Mutating a minibinder against a bacterial flavodoxin family protein

The target is a bacterial flavodoxin family protein: MKTLVIVSHPYPEQSIATKALQQIAEKTVDATVRNLEALYGSDINGFDVAAEQKAAEAADRIVFLFPVHWFNLTPMLKAYLNRVWTYGWAFGPNGIALKDKEMQIVVTAGANEFTYSEEGIIRSTMAEVLSPMKASALYIGMKYNQPLAFYEAMGATGETISFLQKTFAERLDMSLGSVIQE

The starting binder: SAYGLTPEQEKAVEAELEKQRKKYKKAKTYEEKYEVAHQARQALFKIALEKGLTAEQYYYVTKRLIARLAQ

All structures here were computed, as was every judgment of stronger, weaker or unchanged binding; nothing was measured.

1. Lys63Leu, when placed in the starting binder, shifted predicted binding unfavorably. Lys63, on the binder's third helix, had lain against target Gln146 and hydrogen-bonded to it. Leucine cannot make that bond, but the candidate could not be placed reliably on the target, so the cause remained uncertain. The starting binder remained the working design.

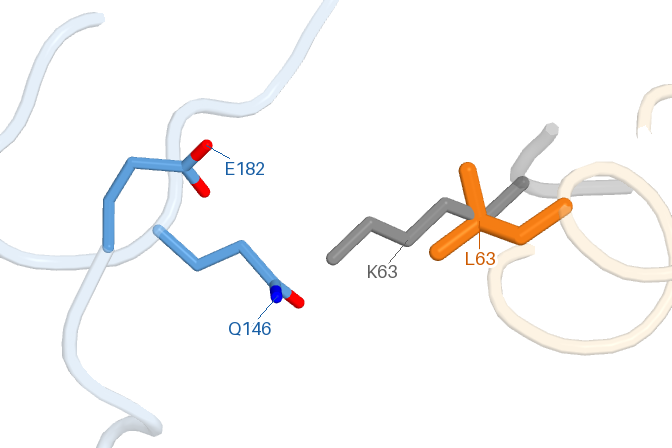
Lys63Leu overlaid on the earlier pose near target Gln146 and Glu182, with the old side chain gray, the new one orange and target residues blue. These views use one predicted model apiece and draw its polar contacts as dashes; the description keeps to bonds found in a majority of the models.

2. The Ala55Ser candidate was predicted to bind about as well as the working design, and was not kept. Ala55, at the start of the third helix, had nestled against target Phe163, Lys166, Thr167 and Glu170. Serine preserved the backbone hydrogen bond to Glu170 and added a bond to Thr167. Perhaps offsetting this, binder Tyr30 and Lys63 lost their respective bonds to target Thr115 and Gln146.

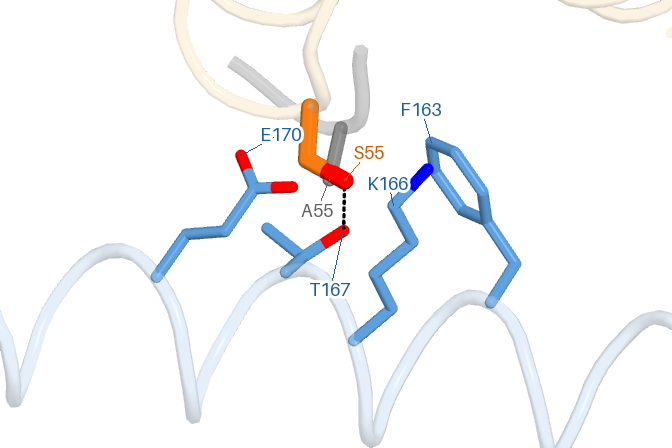
Ala55Ser beside target Phe163, Lys166, Thr167 and Glu170.

3. After Ala55Ile, modelled binding fell far below that of the working design. No trustworthy pose emerged. Alanine had sat close enough to the target helix for its backbone to bond to target Glu170, so a bulky, branched side chain probably had no room there.

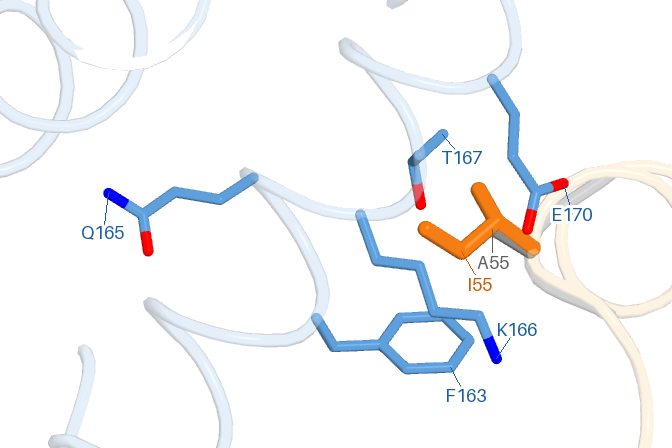
Ala55Ile overlaid on the earlier pose, with target Phe163, Lys166, Thr167 and Glu170.

4. The binder with Tyr24Leu was predicted to underperform the working design. From the first helix, Tyr24 had rested on target Phe114 and Glu119 and hydrogen-bonded to the latter. Leucine made no consistent contact, and binder Tyr34 and Ile66 also came off Phe114. Hydrophobicity alone seemed a poor substitute for tyrosine's reach, ring and hydroxyl.

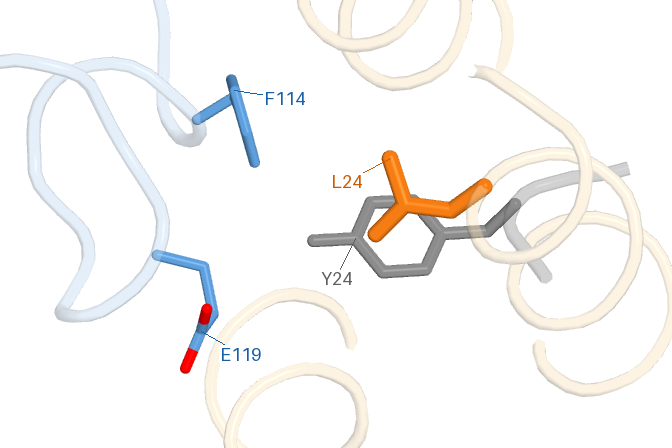
Tyr24Leu with target Phe114 and Glu119.

5. Introduced together, Phe45Leu, Glu50Lys and Tyr58Phe impaired predicted binding. On the second helix, Leu45 still touched target Phe163 but no longer reached Glu159. Binder Phe58 met Phe163 as the tyrosine had, and position 50 had no lasting target contact before or after. Binder Lys63 also lost its bond to target Gln146. Thinner packing at position 45 was a plausible cause, though no mutation was tested separately.

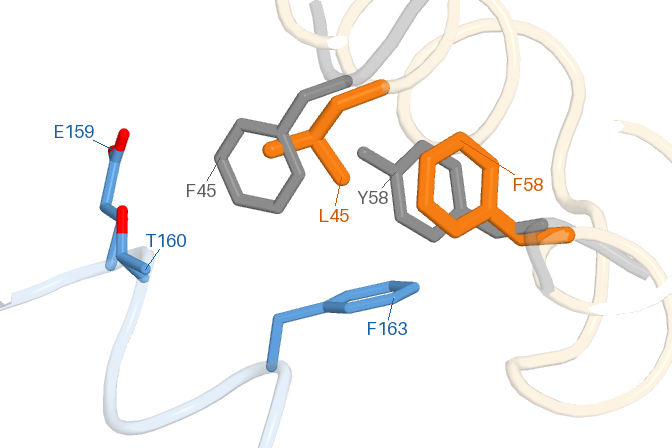
Phe45Leu and Tyr58Phe near target Glu159, Thr160 and Phe163.

6. The Tyr30Phe candidate was compared with the working design, and its computed binding was far worse. Tyr30, on the second helix, had covered target Phe114, Gly120 and Ile121 and hydrogen-bonded to Thr115. Phenylalanine lacks only the hydroxyl, which pointed to that group as important. Without a dependable pose, however, the loss could not be traced to one particular bond.

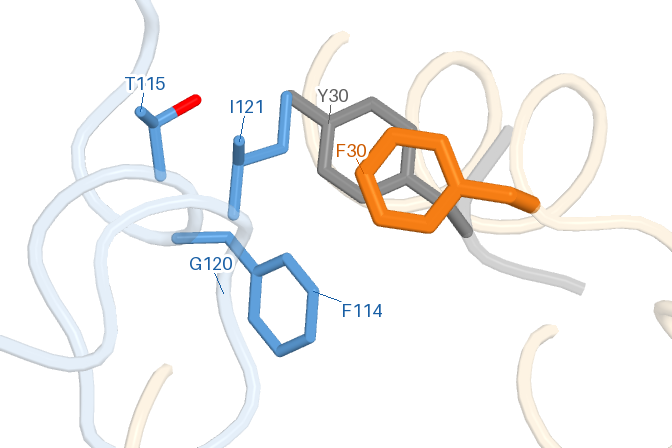
Tyr30Phe among target Phe114, Thr115, Gly120 and Ile121.

7. With Tyr30Asp, Tyr34Thr and Ala55Phe, predicted binding dropped steeply from the working design. The candidate had no convincing placement. It gave up two rings that had lain on target Phe114, including Tyr34 of the second helix, which had also bonded to target Asn112. It further put a large ring at the binder's snug position 55. Any of these could have contributed.

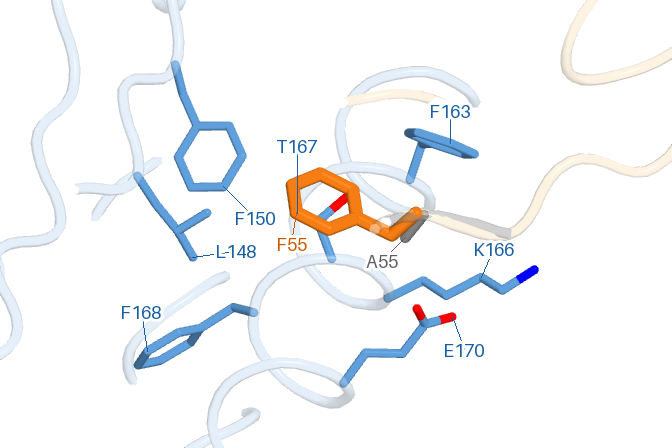
Ala55Phe overlaid on the earlier pose, near target Phe163, Lys166, Thr167 and Glu170.

8. The binder with Ala55Gly was predicted to outbind the working design, and replaced it. Glycine gave up alanine's packing but held the backbone hydrogen bond to target Glu170, and the backbone of binder Leu53, in the preceding loop, gained a bond to target Lys166. Removing the methyl may have let this turn settle against the target helix, consistent with isoleucine's poor showing. The gain came even though binder Tyr30 lost its bond to target Thr115.

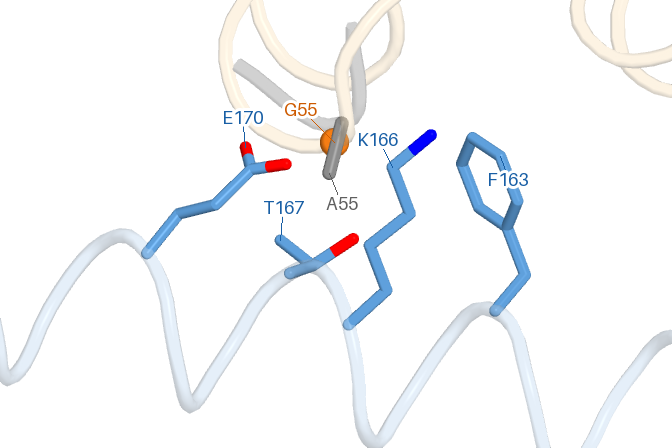
Ala55Gly beside target Phe163, Lys166, Thr167 and Glu170.

9. Tyr24Asn, placed in the new working design, shifted predicted binding sharply for the worse. Asparagine kept neither of tyrosine's partners, target Phe114 and Glu119. Binder Lys33 also lost its salt bridge to Glu119, and binder Tyr34 left Phe114, although Tyr30 regained its bond to target Thr115. Like leucine, asparagine was probably too short to span the gap.

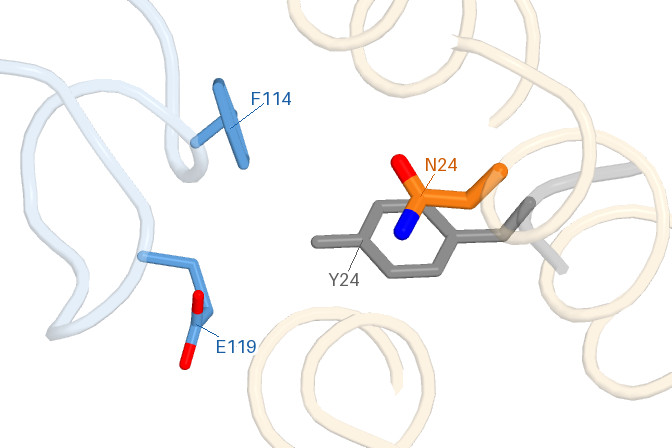
Tyr24Asn with target Phe114 and Glu119.

10. The candidate carrying Tyr34Leu, Lys63Ser and Ile66Leu was computed to bind far worse than the working design. Previously, Tyr34 had engaged target Asn112 and Phe114, Lys63 had touched target Gln146, and Ile66, on the third helix, had leaned on target Glu113, Phe114 and Ser117. The new pose was too uncertain to show which contacts survived or which mutation did the damage.

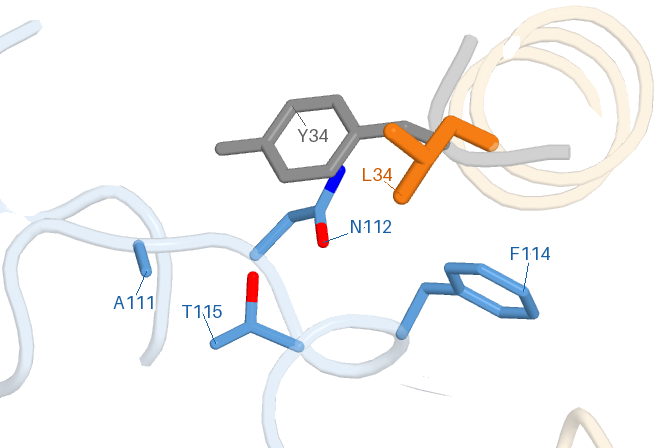
Tyr34Leu near target Ala111, Asn112, Phe114 and Thr115.

11. After Tyr34Asn, modelled binding moved downward from the working design. Asparagine still hydrogen-bonded to target Asn112 and touched Phe114, but lacked tyrosine's backbone-mediated bonds and packing with Asn112. Binder Ala37 gained contact with Phe114, while binder His38 lost its hold on target Glu152 and the backbone of binder Leu65 lost a bond to target Glu113. The cost may therefore have lain partly in these knock-on changes.

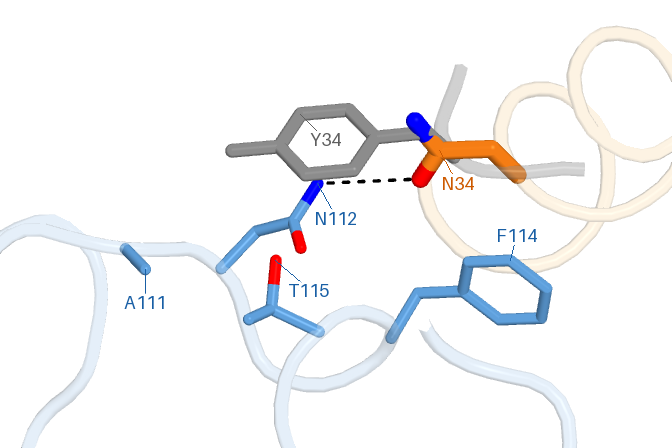
Tyr34Asn near target Ala111, Asn112, Phe114 and Thr115.

12. The binder with Tyr34Thr, His38Lys and Tyr59Gln outbound the working design in the prediction, and all three mutations were carried forward. Thr34 only grazed target Asn112 and Phe114, while binder Ala37 came against Phe114. Lys38, a helical turn beyond Thr34, lay on Asn112, whereas histidine had bonded to target Glu152. On the third helix, Gln59 kept tyrosine's contact with target Leu148 and its bond to the Ala149 backbone, but not the bond to Pro147. The salt bridge from binder Lys33 to target Glu119 was among the other losses. These contacts did not readily explain the gain, and no single mutation could be credited.

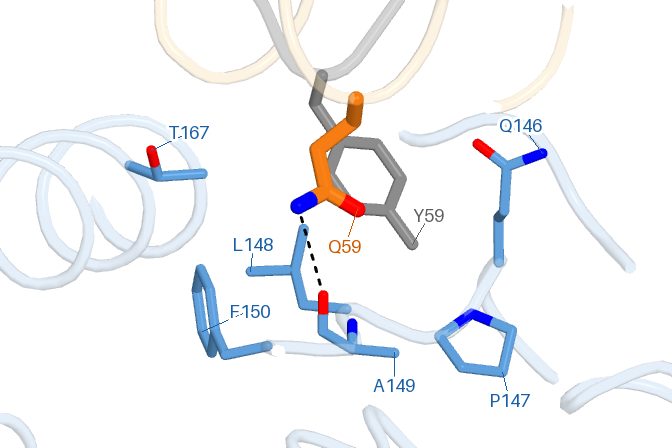
Tyr59Gln alongside target Pro147, Leu148 and Ala149.

13. When introduced into this binder, Thr34Asn improved predicted binding and became part of the working design. Where threonine had hardly reached the target, asparagine hydrogen-bonded to target Asn112 and packed against Phe114, probably because its amide extends farther. The same residue had been a setback in candidate 11, but there it displaced tyrosine in a binder that still carried His38 and Tyr59. Both the point of comparison and the surroundings had changed.

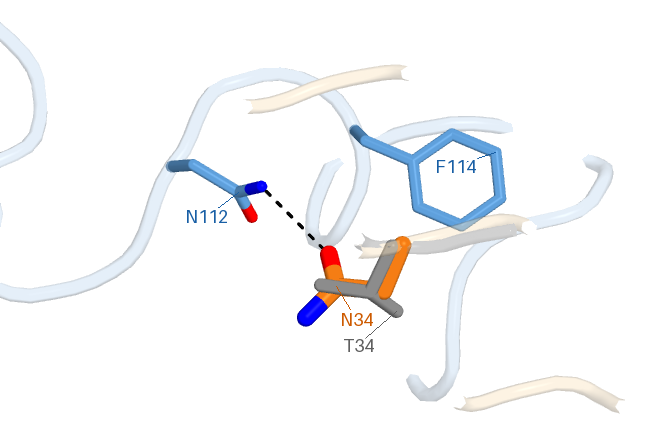
Thr34Asn with target Asn112 and Phe114.

14. Glu56Asp, placed in the working design, left predicted binding about where it was and was not adopted. Near the start of the third helix, Glu56 had formed a salt bridge with target Arg171, touched Met174 and bonded through its backbone to Glu170, whose like charge lay close by. The shorter aspartate kept only the salt bridge. Relief from that repulsion may have balanced the lost contacts.

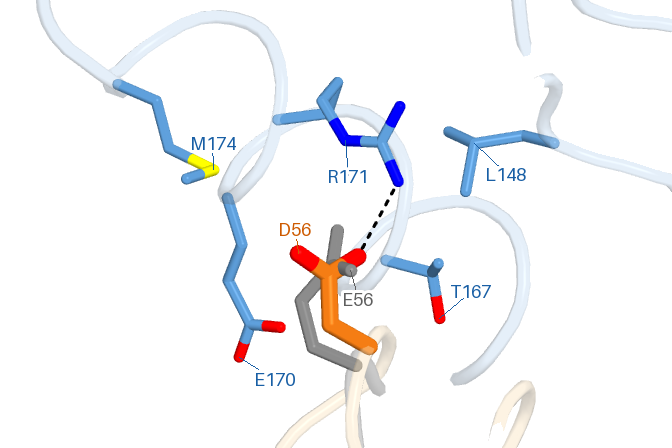
Glu56Asp near target Glu170, Arg171 and Met174.

15. The Glu56Lys candidate was judged about equal to the working design in computed binding, so Glu56 stayed. Lysine retained the backbone bond to target Glu170 and removed the like-charge pairing, but lost target Arg171 and Met174. Binder Phe45 and Leu49 picked up contacts with target Thr160 and Glu159, respectively. Tolerance of a charge reversal suggested that the salt bridge was dispensable.

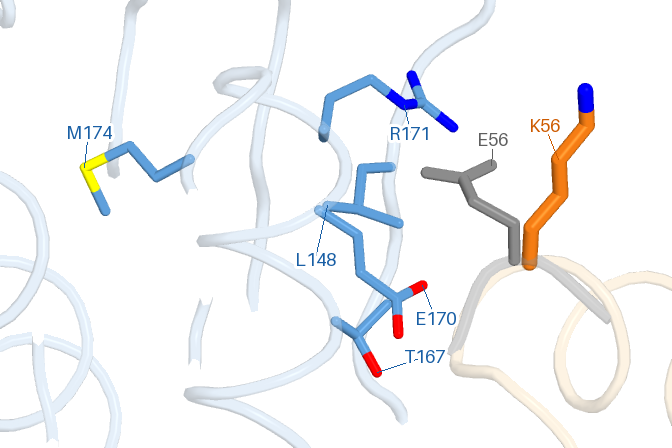
Glu56Lys near target Glu170, Arg171 and Met174.

16. Following Tyr3Ile, Asn34Ile and Thr62Asp, modelled binding moved far below the working design. No reliable arrangement was found. Tyr3, in the binder's opening loop, had touched target Ile180, while Asn34 and Thr62 had hydrogen-bonded to target Asn112 and Glu113. Isoleucine cannot replace an amide's bond, and aspartate might repel Glu113, but these possible effects could not be separated.

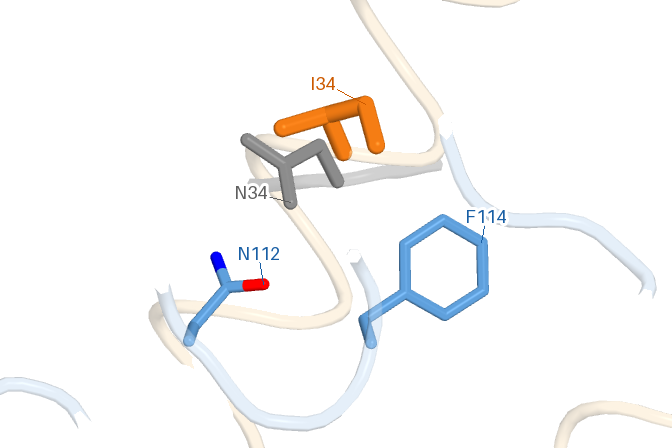
Asn34Ile with target Asn112 and Phe114.

17. The binder with Tyr24Glu was predicted to fall short of the working design. Glutamate merely brushed target Phe114 and lost tyrosine's packing and hydrogen bond with Glu119. An acid is an unlikely partner for Glu119, but neutral leucine and asparagine had also fared poorly, so loss of the long aromatic side chain seemed the common cause.

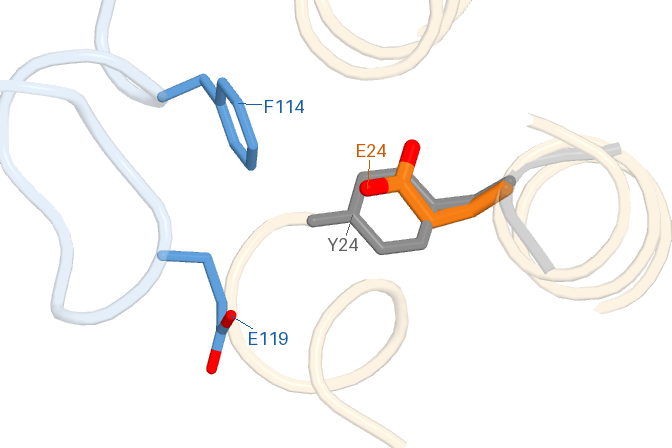
Tyr24Glu with target Phe114 and Glu119.

18. Introduced together, Tyr30Val, Leu53Gln and Thr54Tyr severely impaired predicted binding. The candidate could not be positioned with confidence. In the working design, Tyr30 had covered target Phe114, Gly120 and Ile121 and bonded to the Ile121 backbone. In the binder's loop, Leu53 had made its backbone bond to target Lys166, while Thr54 only skimmed the target helix. Given candidate 6, losing Tyr30 might have sufficed, though the loop mutations could also have contributed.

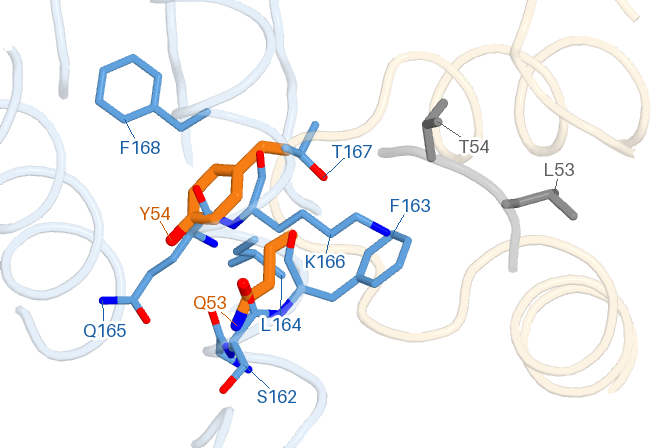
Thr54Tyr and Leu53Gln overlaid on the earlier pose, near target Phe163, Lys166 and Thr167.

The best design overall was candidate 13, which differed from the start by Tyr34Asn, His38Lys, Ala55Gly and Tyr59Gln. It was predicted to bind far better than the starting binder, and its interface was modelled with confidence.

Its sequence: SAYGLTPEQEKAVEAELEKQRKKYKKAKTYEEKNEVAKQARQALFKIALEKGLTGEQYQYVTKRLIARLAQ

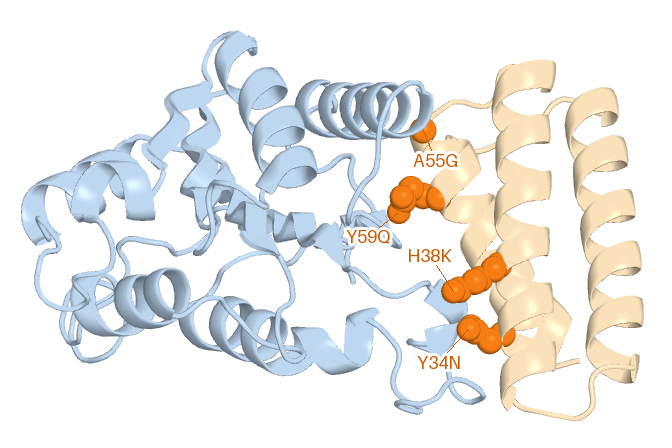
The final complex, with the target pale blue, the binder pale orange and side chains that differ from the start as orange spheres.

The predictions favored a binder that surrounded target Phe114 with side chains able both to pack and to hydrogen-bond. Binder Tyr24 reached target Glu119, binder Tyr30 reached the backbone of target Ile121, and every candidate that replaced either tyrosine fared worse. At binder position 34, asparagine bonded to target Asn112 and was preferred to threonine once Lys38 and Gln59 were present, although tyrosine had beaten it in the earlier setting. Binder Lys33, Ala37 and Ile66 completed the packing around Phe114.

Against the target helix bearing Phe163, Lys166 and Glu170, the predictions favored backbone hydrogen bonds from binder positions 53, 55 and 56, with glycine the best residue tried at 55. Binder Phe45, Leu49 and Tyr58 supplied hydrophobic cover for Phe163, while position 56 accepted either charge. Elsewhere, binder Lys38 lay on target Asn112, and binder Arg41, Gln59 and Thr62 offered polar partners to target Glu152, the Ala149 backbone and Glu113, respectively, though none was tested alone. The changes to avoid, on these predictions, were bulk at binder position 55, leucine at 63, a shorter side chain at 24, and the loss of even the hydroxyl from Tyr30.